User: The target is the Paracoccus mono-oxygenase ydhR, possibly just one domain: MQMIAHYTIRDEATFRAAFDADAEDRGLNGLSLLQLWREEATSIWALFSVSDAKAARAYLDGGARVFDSQAGVTARSHHFVETA

The starting nanobody is: QVQLQESGGGLVQAGGSLRLSCAASGSIYSIYTMGWYRQAPGKQRELVAAIKNGRVYFYANSVKGRFTISRDNAANTVYLQMNSLKPEDTAVYYCNVYVINRGGSYDEYWGQGTQVTVSS

In silico complex, binder last:
């Protein structure tokens, strides 16, 4: 299982510093980064492998909102996906 | 309700030091993060340092090696030791706390802000 996330951000440098700092907490909740893409200066895409979907969903509804605020994320979407 | 009491700001010459403190009190089930933001005139508010799960979680690159965040868990108090201060550190500094409620929801609290002014 994988998850695709999109972030609208205020500032890439702040986002990247907070995103890198959050890696341990994401990993404890079953999200491991596979790819990070810049679409535009304020538009970031990420692909994660998902080892624990229940923990990942709980994190996205809880502690990830703290990350969003700390990283300057103004909008986030996420989609859990499987290989078709 | 959670209340935050900040102290320690002021005017200091470049190269000097200040120590900010922020005590959280009230009905606290669990603290998730404690940290410091700053906002200089005409700039966006930026995260300076944070503690998550009892460990130092974040330092902004501009303050690494000069600022140290610490927490007194018994007093629910977070500190920011600011050494080797530069004029660009001049800002209003805000304490920020996230608490986890019994139902698993998160609440955010902000201090009123304390001015730090570093003269050259």

Advisor: All structures and binding outcomes here are computed predictions, not assay results.

User: The first round makes Tyr32→Val + Tyr106→Leu in the nanobody. Tyr32 in CDR1 hydrogen-bonds to target Asp25, and both it and Tyr106 in CDR3 touch target Gly63 and Val66. What happens?

Advisor: The pair scores far below the start, with no reliable pose. Aromatic rings may cover this surface better, but neither substitution is isolated.

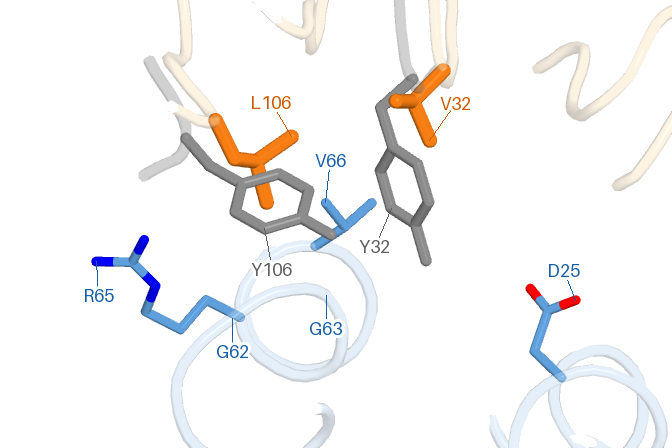
Tyr32→Val + Tyr106→Leu, with old side chains gray, new ones orange, and target residues including Asp25, Gly63 and Val66 blue. In every panel, a dashed line is a polar contact in that particular model; the text goes by what most predictions agree on, which may be fewer bonds.

User: And Tyr32→Glu alone, replacing that same Asp25 partner?

Advisor: It ranks far lower and cannot be placed confidently. Glutamate probably repels target Asp25 while giving up the ring's packing.

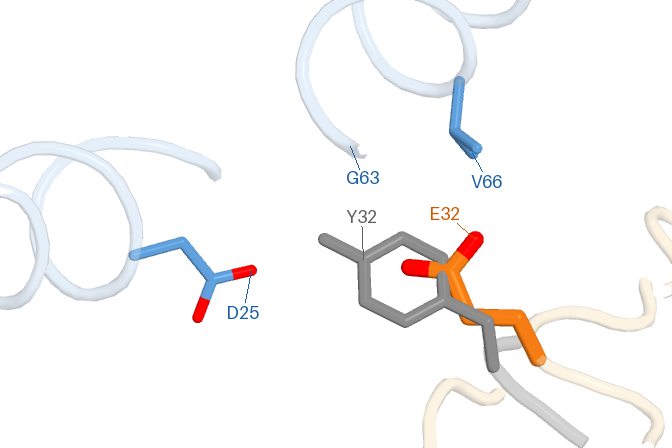
Tyr32→Glu beside target Asp25, Gly63 and Val66.

User: What about Arg55→Phe + Phe58→Asn in CDR2? Arg55 salt-bridges target Glu24, and Phe58 rests on target Ala17 and Ala18.

Advisor: This is computed to be unfavorable, and the pose is uncertain. Losing either the charge pair or the nonpolar contact could explain it.

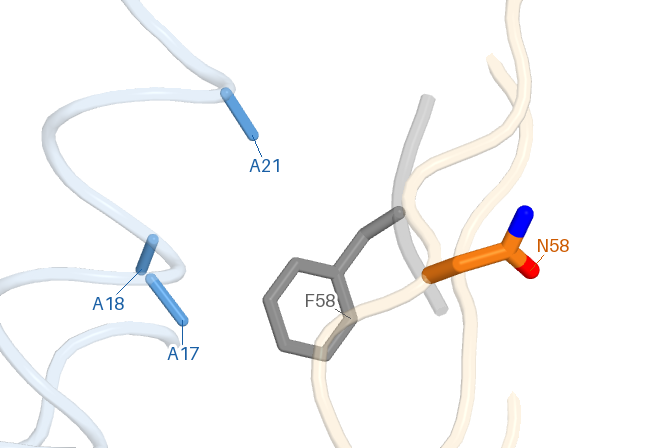
Phe58→Asn, overlaid on the earlier pose, near target Ala17, Ala18 and Ala21.

User: How does Tyr106→Phe fare, where tyrosine covers target Gly62, Gly63 and Val66?

Advisor: It scores about level. Phenylalanine keeps those contacts, so the hydroxyl seems dispensable. The start remains the current lead.

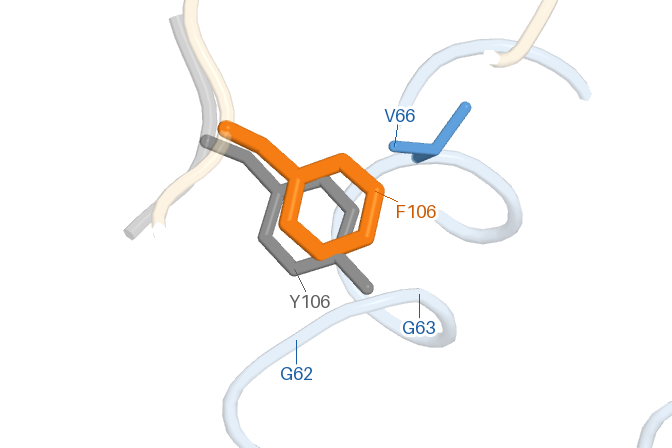
Tyr106→Phe against target Gly62, Gly63 and Val66.

User: And Asn53→Tyr + Tyr57→His + Phe58→Arg in CDR2? Asn53 grazes target Asp25, Tyr57 touches target Ala21 and hydrogen-bonds to Asp22, and Phe58 covers target Ala17 and Ala18.

Advisor: They rank far lower, without a dependable pose. Arginine may suit the alanine patch poorly, though any of the three could be responsible.

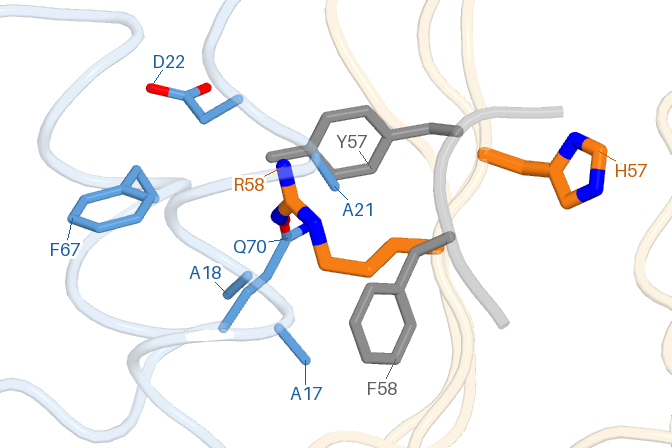
Tyr57→His + Phe58→Arg near target Ala17, Ala18, Ala21 and Asp22.

User: What of Thr33→Ile in CDR1, where threonine lightly brushes target Val66 and Gln70?

Advisor: It is computed to be strongly unfavorable. No clear pose emerges, perhaps because the site lacks room for a larger, nonpolar side chain.

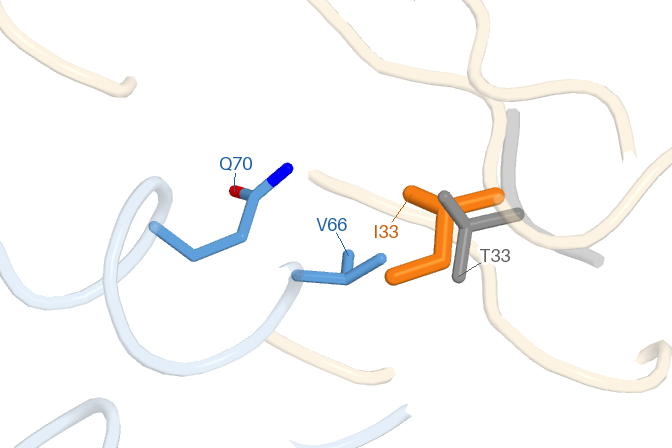
Thr33→Ile beside target Val66 and Gln70.

User: And Tyr57→Phe + Tyr98→Thr + Tyr106→Asp? Tyr57 hydrogen-bonds to target Asp22 and CDR3's Tyr98 to target Ser69, while Tyr98 and Tyr106 both touch target Val66.

Advisor: The variant scores far below the current lead, its placement unresolved. Removing two rings from around target Val66 is one plausible cause.

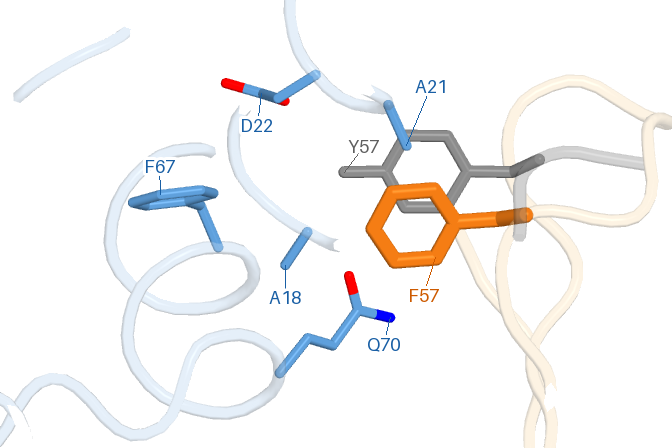
Tyr57→Phe near target Ala21, Asp22 and Phe67.

User: What about Ala50→Gln + Tyr57→His + Tyr98→Phe? Ala50 in CDR2 just reaches target Gln70, and the tyrosines hydrogen-bond to target Asp22 and Ser69.

Advisor: This ranks far lower, with no trustworthy pose. Crowding by glutamine or lost hydrogen bonds might contribute.

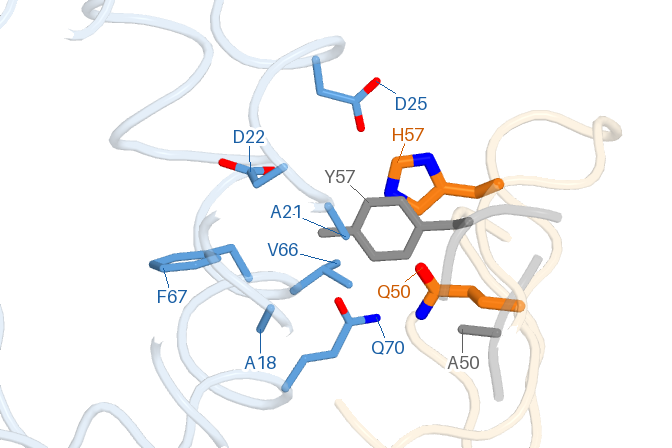
Ala50→Gln + Tyr57→His near target Asp22, Asp25 and Gln70.

User: And Phe58→Ile, replacing the ring on target Ala17 and Ala18?

Advisor: It scores above the start and becomes the current lead. Ile58 touches target Ala17 and Ala21, and framework Tyr37 gains hydrogen bonds to target Ser69 and the Gln70 backbone. Binder Tyr57 loses its Ala21 contact and Asp22 hydrogen bond, and binder Tyr32 leaves Gly63. A smaller hydrophobic side chain apparently lets the nanobody settle differently.

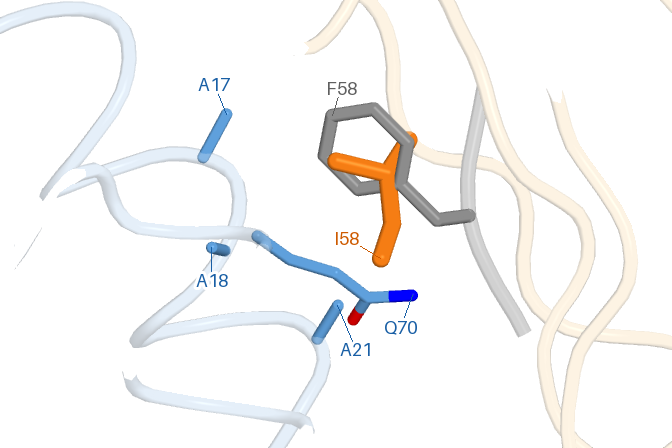
Phe58→Ile beside target Ala17, Ala18 and Ala21.

User: How about Thr33→Tyr + Ile58→Pro + Asn101→Asp? Thr33 skims target Val66 and Gln70, Ile58 meets target Ala17 and Ala21, and CDR3's Asn101 has no steady partner.

Advisor: The set is computed to be strongly unfavorable and yields no credible pose. Tyrosine may crowd position 33, or proline may distort the backbone.

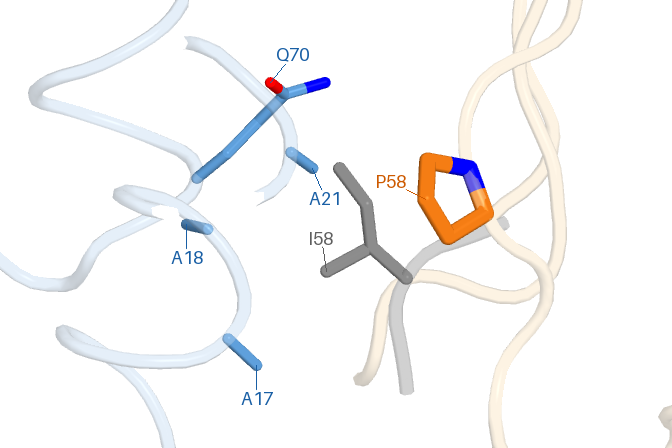
Ile58→Pro near target Ala17, Ala18 and Ala21.

User: And Tyr98→Trp + Tyr106→Phe + Glu108→Gly in CDR3? Tyr98 now touches target Val66, Tyr106 touches target Gly63, and Glu108 grazes target Ser69.

Advisor: Together they rank higher and are carried forward. Trp98 lies against target Arg65 and Val66, while Phe106 covers target Gly62 and Gly63 and makes a backbone hydrogen bond to Arg65. Gly108 has no stable contact, and binder Thr33 gains packing against Val66. Broader aromatic coverage may help, but no single substitution can take the credit.

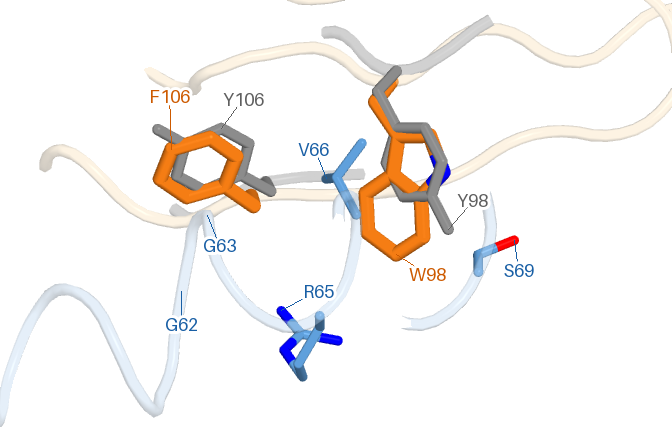
Tyr98→Trp + Tyr106→Phe against target Gly62, Gly63, Arg65 and Val66.

User: What about Thr33→Ser + Asn53→Arg? Thr33 rests on target Val66, and Asn53 now hydrogen-bonds to target Asp25.

Advisor: The pair scores above the current lead and is kept. Ser33 hydrogen-bonds to target Gln70, Arg53 salt-bridges target Asp25, and binder Tyr37 and Lys52 gain packing against Gln70. Charge pairing, a closer fit around serine, or both probably contribute.

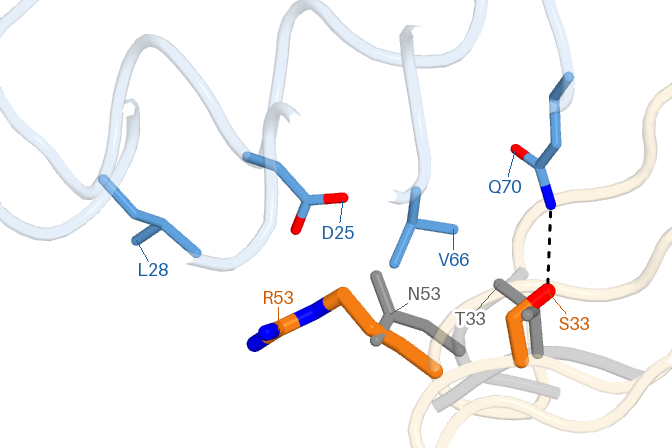
Thr33→Ser + Asn53→Arg near target Asp25, Val66 and Gln70.

User: And Tyr32→Lys, where tyrosine hydrogen-bonds to target Asp25 and leans on it and Val66?

Advisor: It ranks lower. Lys32 salt-bridges Asp25 but no longer touches Val66; binder Tyr37 loses its Gln70 packing, while Ile58 gains target Ala18. The charge pair seemingly cannot replace the ring.

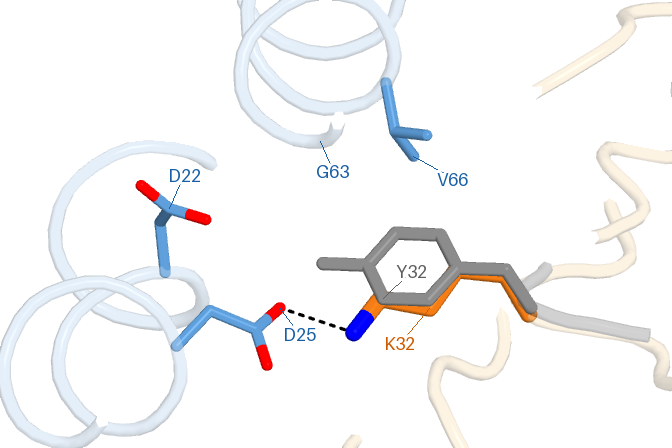
Tyr32→Lys beside target Asp22, Asp25 and Val66.

User: What of Tyr59→Pro in CDR2, where tyrosine only brushes target Ala17?

Advisor: It scores far below the current lead. Proline still brushes Ala17, but contacts shift elsewhere: binder Val56 and Ile58 leave target Ala21, for instance, while Tyr57 reaches it. These shifts do not clearly explain so large a drop; backbone strain is possible.

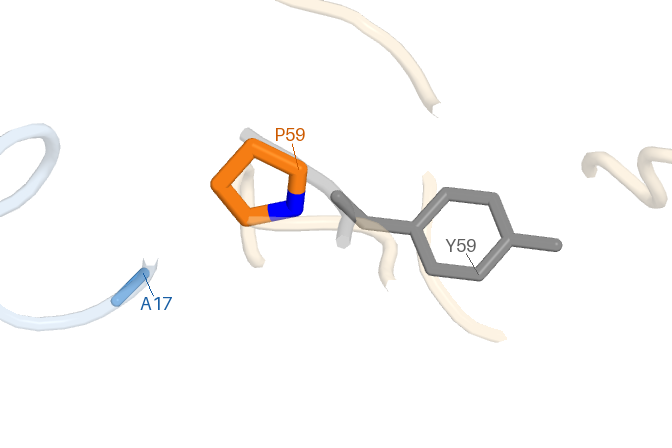
Tyr59→Pro near target Ala17.

User: And Val56→Thr in CDR2, where valine sits against target Ala21?

Advisor: The ranking is essentially unchanged, and the current lead stands. Threonine keeps that contact, presumably through its similar shape, although binder Lys52 loses target Gln70.

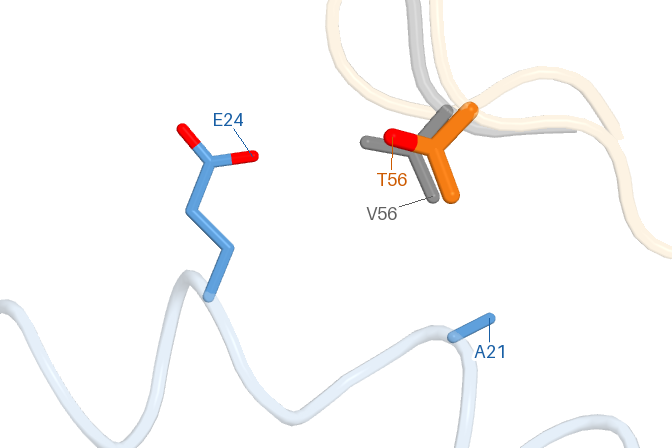
Val56→Thr beside target Ala21 and Glu24.

User: How about Arg53→Lys + Ile58→Glu + Phe106→Thr? Arg53 pairs with target Asp25, Ile58 touches target Ala17 and Ala21, and Phe106 spans target Gly62, Gly63 and Val66, with a backbone hydrogen bond to Arg65.

Advisor: This is computed to be strongly unfavorable, with no settled pose. Charge on the alanine patch and the missing ring are both plausible causes.

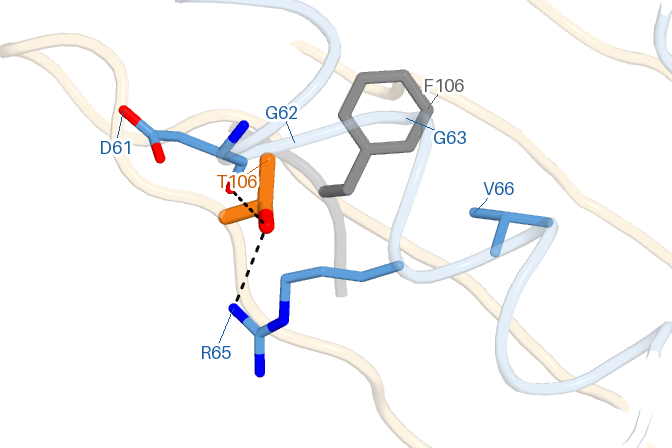
Phe106→Thr near target Gly62, Gly63, Arg65 and Val66.

User: Which design ranks highest overall?

Advisor: The one carrying Thr33→Ser + Asn53→Arg + Phe58→Ile + Tyr98→Trp + Tyr106→Phe + Glu108→Gly, which scores far above the start and has a confidently predicted interface: QVQLQESGGGLVQAGGSLRLSCAASGSIYSIYSMGWYRQAPGKQRELVAAIKRGRVYIYANSVKGRFTISRDNAANTVYLQMNSLKPEDTAVYYCNVWVINRGGSFDGYWGQGTQVTVSS

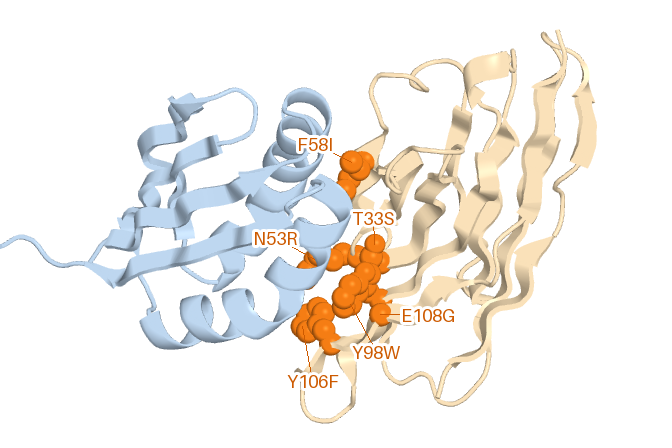
The final complex, with the target pale blue, the binder pale orange and the substituted side chains as orange spheres.

User: What does this target want from a binder?

Advisor: The predictions favor positive CDR2 side chains, Lys52, Arg53 and Arg55, facing the target's acidic Asp22, Glu24 and Asp25. Target Ala17 and Ala21 suit a compact hydrophobic residue at binder position 58, where isoleucine is the only gain isolated by a single substitution, while position 56 accepts valine or threonine.

They also favor aromatic rings at binder positions 32, 98 and 106 around target Val66 and the nearby glycines. Small, polar Ser33 and framework Tyr37 supply hydrogen bonds to the target's Ser69 and Gln70 patch, and framework Gln44 and Leu47 rest on target Arg10 and Gln70.

In the binder, the predictions argue against charge at 32, added bulk at 33 and proline at 59. Polar residues or proline at 58 and ring removal at 98 or 106 also look unfavorable, though that evidence comes only from combined substitutions.